Mutating a nanobody against a bacterial plasmid maintenance system killer protein

The target is the bacterial plasmid maintenance system killer protein.

Target sequence: MIGGFRHKGLDEIHRTGKSRRIGAGHIRKCVRILQLLEAAEQPDDMNIAGFRLHGLQGNPKRWSVRVTGNYRITFGWLGENAWDVDLEDYH

Starting nanobody: QWQLVESGGGLVQAGGSLRLSCTASGFTSDIVSMGWYRQTAGNEREWVAFIFGYGGTIYADSVKGRFTISRDNAKNTVYLQMNSLKPEDTAVYYCAARVRKESKDYYFRPAYWGQGTPVTVSS

Modelled complex:
């Protein structure tokens, strides 16, 4: 389940299905990732073909899934919720 | 104050149908998604179906093709049409709503829960 976002564009996408803050070519993948993240009960539930789930180094622990190109959705986890859901450009 | 009121639960024979309803009222912030969870005795609550503000829907694999989630915006009500019911569907069904709250540059999604409506599917 998603407990909160850091990225306003992801908040808009999860609320409305659209955002002008995110390039049009990424919107469909962001929608799909966020829908599946809402259903997830643990980080490993995001181990889905094409998502390239992996853990990131750091404290607190975070995870990354691939959107398109160099863009990733990153999140922390506490209990059954994803926290600090963000959109990052890994160029 | 805020309320989530579930209805439509009951006892039904296997292969039968039920329609659950959840009406939201008294929320001061936007409700951005609503969905259904279920819980059997001694188990963790499990996700069933969600409907998002933009109309997108998702279903757990165990209910795909049998259950349909829908919304009536005029009544602020979400429905779960449950067809081809099985004994495994026996549970207390909870309505959940996600509210959007914003603080500075952080966008919260607190969850609010109904009291639950019991469904029993007899063989």
């Amino acid at each position: 389940m998603i407990g909160g976002f850091r990225h306003k564009g992801l908040d808009e996408i999860h609320r409305t299905g659209k955002s002008r803050r995110i390039g049009a070519g990424h919107i469909r993948k962001c929608v799909r990732i966020l829908q599946l993240l809402e259903a997830a009960e643990q980080p490993d539930d995001m181990n889905i073909a094409g998502f390239r789930l992996h853990g990131l180094q750091g404290n607190p622990k975070r995870w990354s899934v691939r959107v398109t190109g160099n863009y990733r959705i990153t999140f922390g986890w506490l209990g059954e919720n994803a926290w600090d859901v963000d959109l990052e450009d890994y160029h | 104050q805020w309320q989530l009121v579930e209805s439509g639960g009951g006892l039904v024979q296997a292969g039968g149908s039920l329609r659950l309803s959840c009406t939201a009222s008294g929320f001061t912030s936007d409700i951005v998604s609503m969905g259904w969870y279920r819980q059997t005795a001694g188990n963790e609550r499990e996700w069933v179906a969600f409907i998002f503000g933009y109309g997108g829907t998702i279903y757990a694999d165990s209910v795909k093709g049998r259950f349909t989630i829908s919304r009536d915006n005029a009544k602020n009500t979400v429905y779960l049409q449950m067809n081809s019911l099985k004994p495994e569907d026996t549970a207390v069904y909870y309505c959940a709503a996600r509210v959007r709250k914003e603080s500075k540059d952080y966008y919260f999604r607190p969850a609010y829960w109904g009291q639950g409506t019991p469904v029993t599917v007899s063989s």

All structures and binding outcomes here are computational estimates, and none has been measured.

1. Y54T, in the nanobody's CDR2, is predicted to be strongly deleterious. Y54 lies against target H14, T16, G17 and V31 and hydrogen-bonds to target Q35. With threonine, the nanobody cannot be placed reliably, so there are no new contacts to interpret. The starting design remains the baseline.

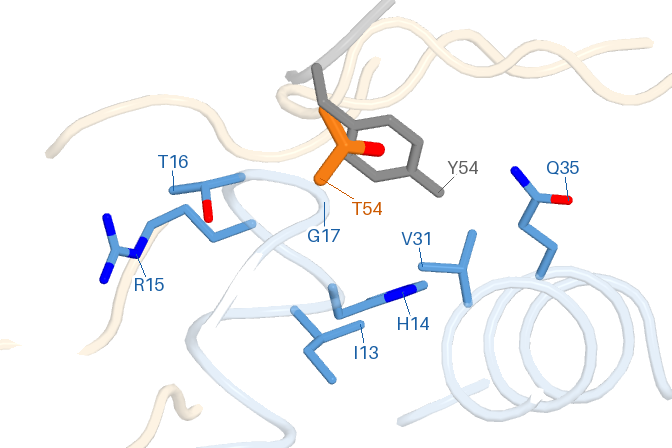
Y54T overlaid on the earlier pose near target I13 to G17, V31 and Q35, with the old side chain gray, the new one orange and target residues blue. Here and below, any dashes link polar atoms that lie close in one sampled model; the text goes by what most predictions agree on, which may be fewer bonds.

2. For R100H in CDR3, the predicted effect is positive. Arginine forms a salt bridge with target D11 but sits close to the positively charged target R15. Histidine hydrogen-bonds to D11 and still touches R15, and because it is mostly uncharged, it may ease repulsion. Binder V32 and R109 also gain contact with target H14. R100H joins the baseline.

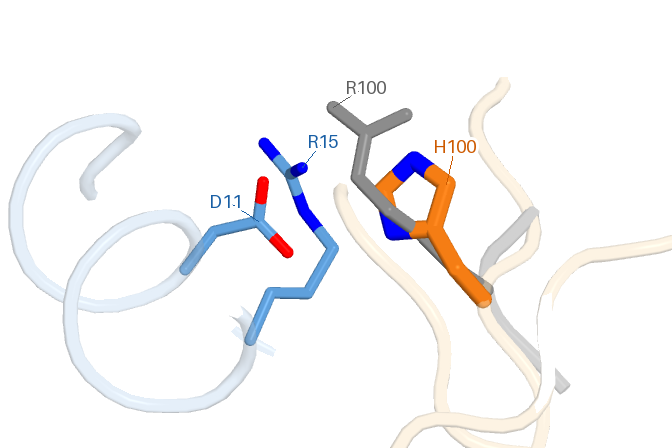
R100H beside target D11 and R15.

3. Y54S in CDR2 and D105S in CDR3 are together predicted to be neutral. S54 gives up the tyrosine's packing and hydrogen bond and only grazes target I13 to G17, while position 105 hardly reaches target R6 before or after. Binder F50 and I58 find new partners, which may compensate. Neither mutation is kept.

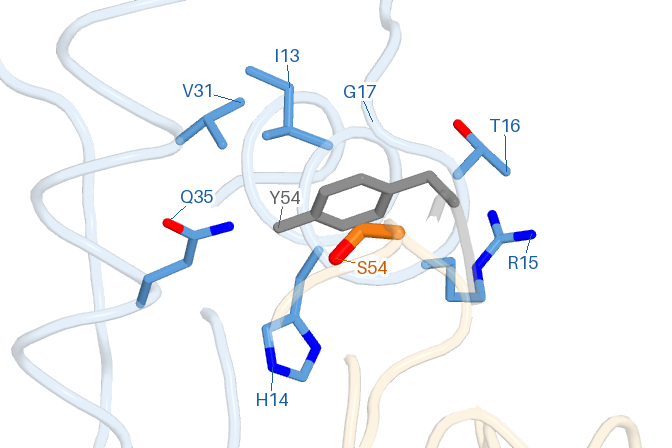
Y54S with target I13 to G17, V31 and Q35.

4. Pairing I58S in CDR2 with H100Y in CDR3 has a negative predicted effect. The small serine loses isoleucine's packing against target Q35, and Y100 stays against target R15 but lacks the hydrogen bond to target D11. Either loss could matter, and this round cannot separate them.

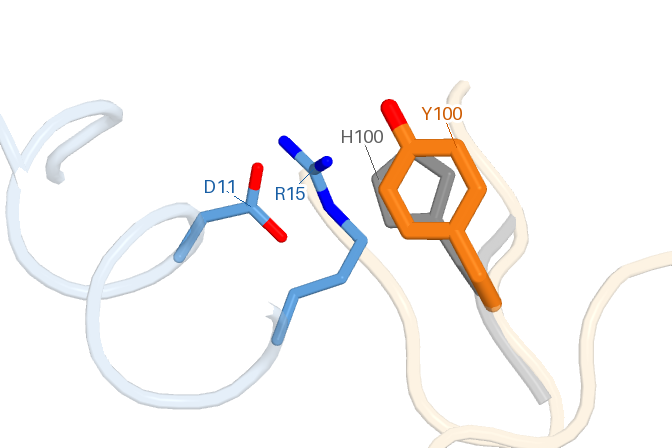
H100Y beside target D11 and R15.

5. Y54V in CDR2 with R98G in CDR3 is predicted to be strongly deleterious. In the baseline, R98 touches target M1, forms a salt bridge with target E38, and hydrogen-bonds to target N81 and the I2 backbone. Glycine removes that side chain, while valine removes the ring and hydroxyl at position 54. No reliable complex emerges, and neither mutation can be blamed alone.

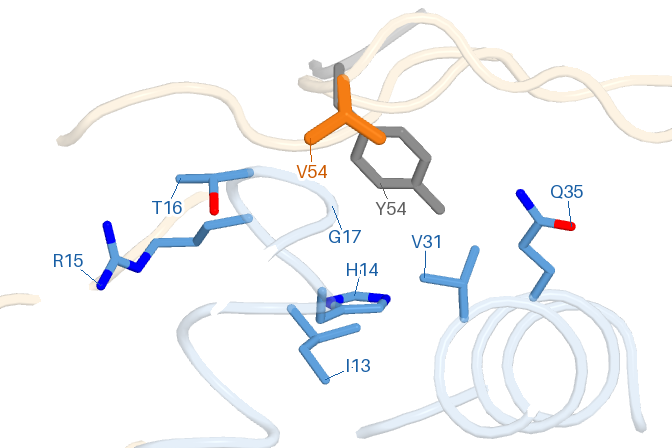
Y54V overlaid on the earlier pose, with target I13 to G17, V31 and Q35.

6. The predicted effect of Y106L in CDR3 is negative. Tyrosine nestles among target G4, F5, R6, W83 and D84, with hydrogen bonds to G4 and D84, whereas leucine merely brushes F5. This site appears to suit a broad ring with a polar tip, which leucine cannot supply.

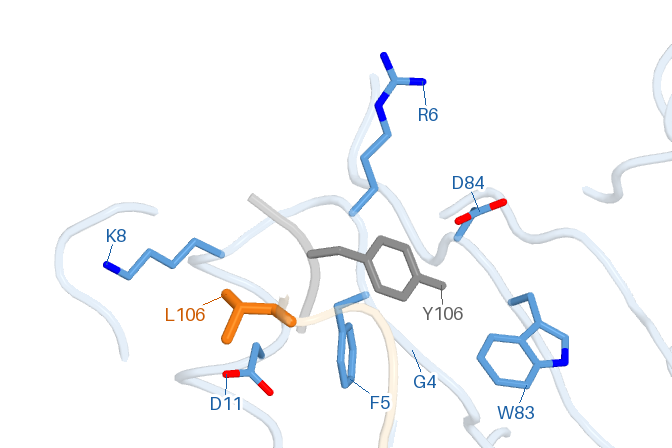
Y106L among target G4, F5, R6, K8, D11, W83 and D84.

7. F52S in CDR2 is predicted to be neutral. Phenylalanine rests on target Q35 and E38, and serine makes no lasting contact. New packing, including binder Y54 against target R15 and binder I58 against target L36, may offset the loss. The baseline keeps F52.

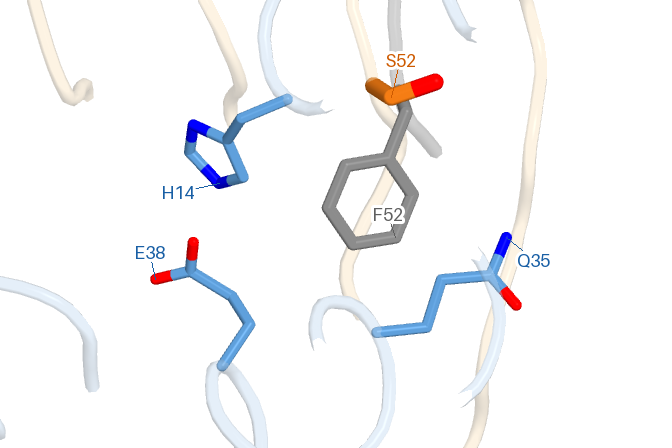
F52S near target H14, Q35 and E38.

8. For I58S in CDR2 with H100K in CDR3, the predicted effect is strongly negative. S58 scarcely reaches target Q35, and K100 loses the hydrogen bond to target D11. Binder R109 also loses hydrogen bonds to target H14 and the D11 backbone. Only position 100 differs from round 4, so lysine seems less suitable than tyrosine, perhaps because it returns a positive charge beside target R15.

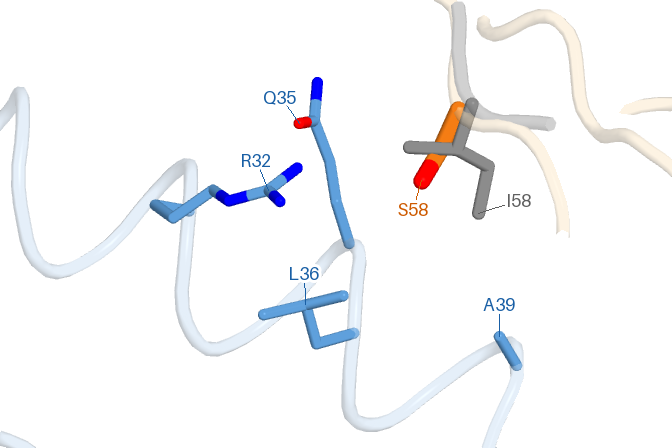
I58S near target R32, Q35, L36 and A39.

9. The CDR3 pair Y106L and Y107L is predicted to be deleterious. L106 has no stable contact. L107 keeps the main-chain hydrogen bond to target F5, which needs no particular side chain, but no longer covers target R6 and H7. Since Y106L is unfavorable alone, the cost of Y107L is unclear.

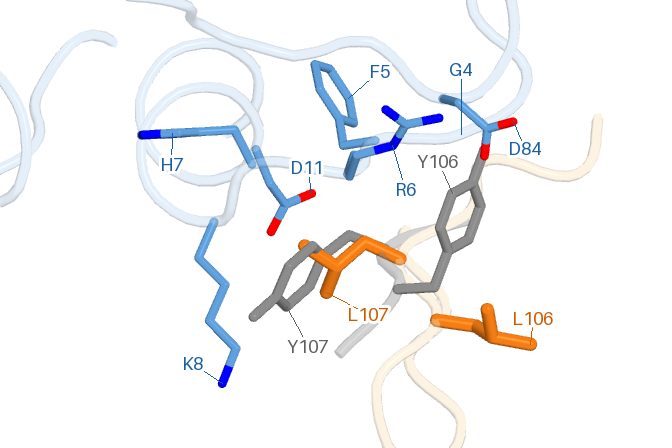
Y106L and Y107L with target G4 to K8, D11 and D84.

10. On its own, H100Y is predicted to be neutral. Tyrosine lies against target D11 and R15 without histidine's hydrogen bond, so packing may substitute for it. This suggests that the penalty in round 4 comes from I58S, alone or in combination. H100 stays.

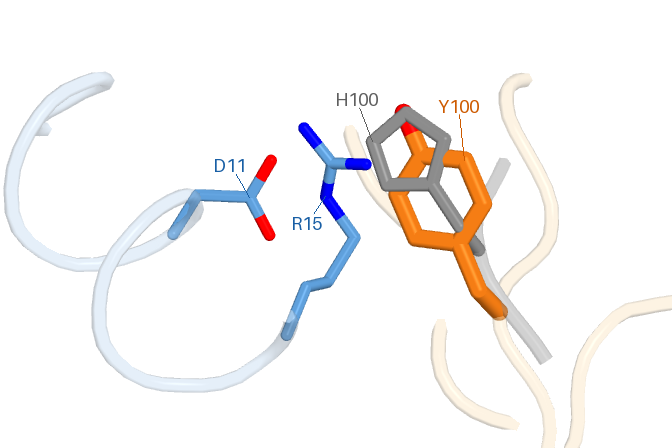
H100Y with target D11 and R15.

11. Y54L in CDR2 makes little predicted difference. Of the tyrosine's partners, leucine retains only target T16. As in round 3, binder F50 shifts to target M1 and binder I58 gains target E38 and A39, so neighbors may again compensate. The baseline is unchanged.

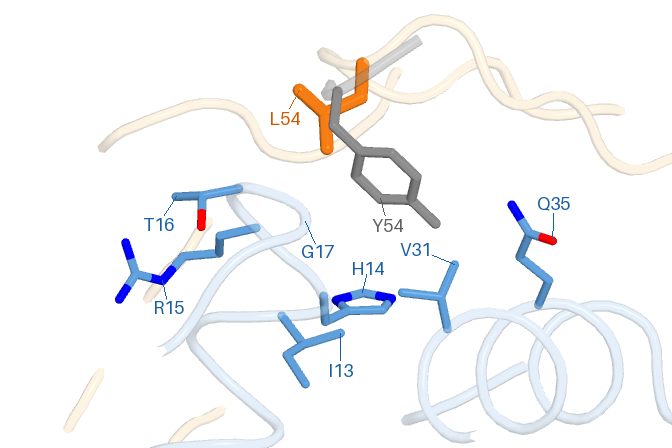
Y54L with target I13 to G17, V31 and Q35.

12. Combining F52S in CDR2 with R109N in CDR3 has a strongly negative predicted effect. R109 lies along target G3, F5 and H14, forms a salt bridge with target D11 and hydrogen-bonds to H14. The shorter asparagine keeps only the main-chain bond to G3, and S52 again loses its packing. Because F52S alone is neutral, R109N is the likelier cause, although the losses may compound.

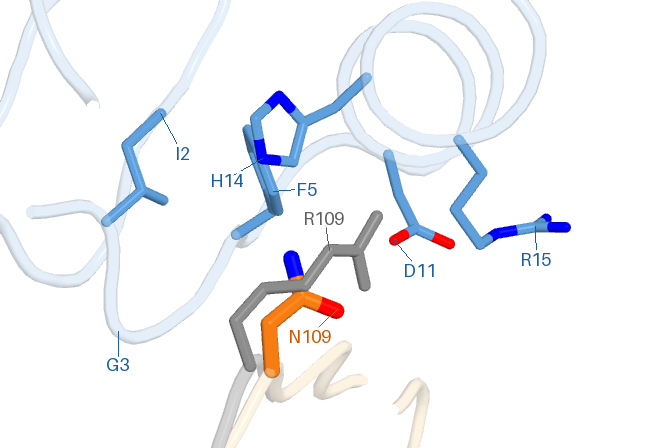
R109N among target I2, G3, F5, D11, H14 and R15.

13. R109Y in CDR3 is predicted to be beneficial. Tyrosine preserves the main-chain bond to target G3, lies against target F5, H14 and R15, and replaces the salt bridge to target D11 with a hydrogen bond. It plausibly fills the space that asparagine leaves empty while avoiding arginine's like charge near R15. The baseline now carries R100H and R109Y.

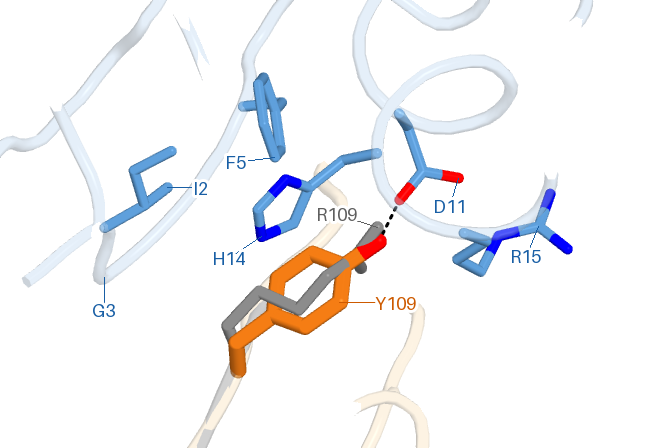
R109Y among target I2, G3, F5, D11, H14 and R15.

14. R98W with H100N, both in CDR3, is predicted to be strongly deleterious. The nanobody adopts a different pose. W98 meets target R6 instead of M1, I2 and E38, and N100 leaves target D11 and R15 to skim F5, R6 and K8. Losing the E38 salt bridge may contribute, but neither mutation is tested alone.

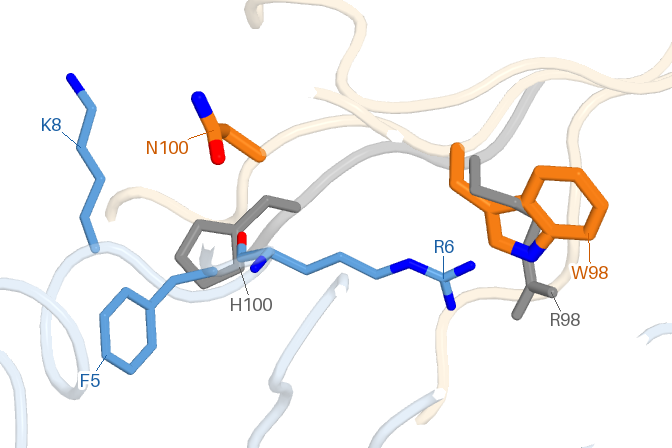
R98W and H100N near target F5, R6 and K8, with the old binder overlaid on the new pose.

15. For V99A with F108Y, both in CDR3, the predicted effect is positive. Position 99 makes no stable target contact in either form. Position 108 lightly touches target G3 and G4, and as tyrosine also brushes target W83, while binder H100 gains packing against target D11. These small changes do not clearly explain the gain. Both mutations enter the baseline.

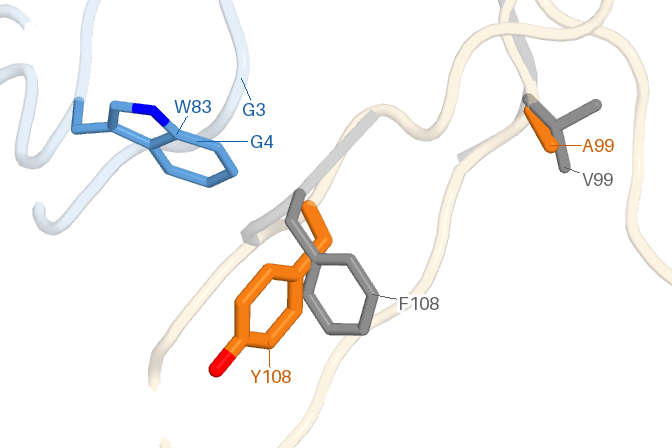
V99A and F108Y with target G3, G4 and W83.

16. Y54F in CDR2 is predicted to be strongly deleterious. The ring still meets target T16, G17 and V31 and adds R15, but without the hydroxyl it loses the hydrogen bond to target Q35. That loss is an incomplete explanation, because serine and leucine also lack the bond and are tolerated on an earlier baseline. Y54 stays.

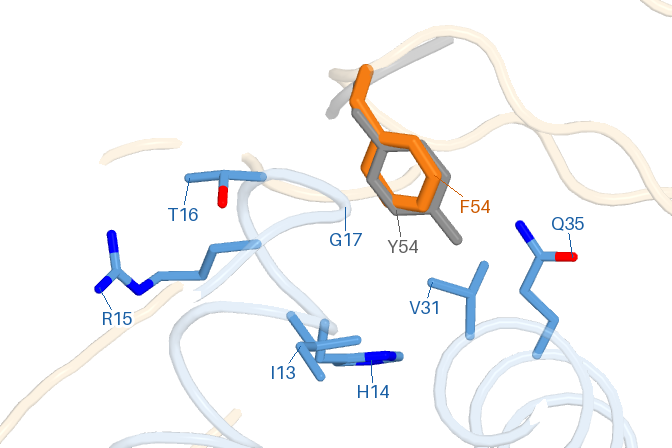
Y54F with target I13 to G17, V31 and Q35.

The best design is the baseline from round 15, carrying V99A, R100H, F108Y and R109Y. It is predicted to be far better than the start, with a confidently modelled interface.

Final nanobody: QWQLVESGGGLVQAGGSLRLSCTASGFTSDIVSMGWYRQTAGNEREWVAFIFGYGGTIYADSVKGRFTISRDNAKNTVYLQMNSLKPEDTAVYYCAARAHKESKDYYYYPAYWGQGTPVTVSS

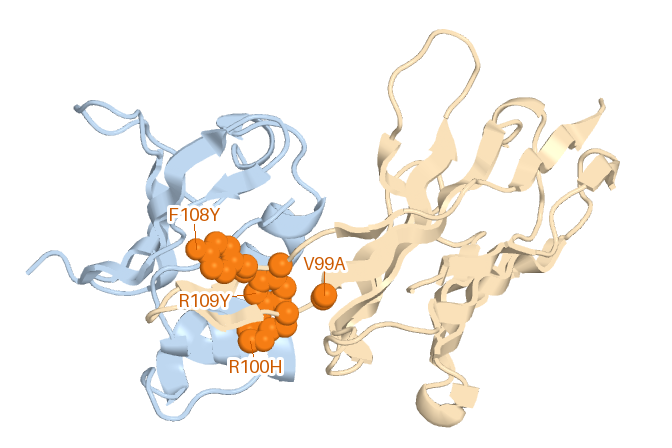
The final complex, with the target pale blue, the binder pale orange and side chains that differ from the start as orange spheres.

The predictions favor a binder whose CDR3 runs along the target's N-terminal segment, with main-chain bonds from positions 107 and 109 to target F5 and G3, and a tyrosine at 106 reaching target G4 and D84. Near target D11 and R15, they favor largely uncharged rings that can hydrogen-bond, namely histidine at 100 and tyrosine at 109. Positive charge at either position fares less well, as does leucine at 106 or, apparently, a short side chain at 109. Binder A99 and Y108 are favored as a pair.

Around target Q35 and E38, the predictions support keeping a hydrophobic I58 and a salt-bridging R98 in the binder, though that evidence comes from paired mutations. Binder F52 appears more forgiving. Tyrosine is the safest choice at 54, where threonine and phenylalanine are best avoided and no simple rule of size or polarity fits all the results.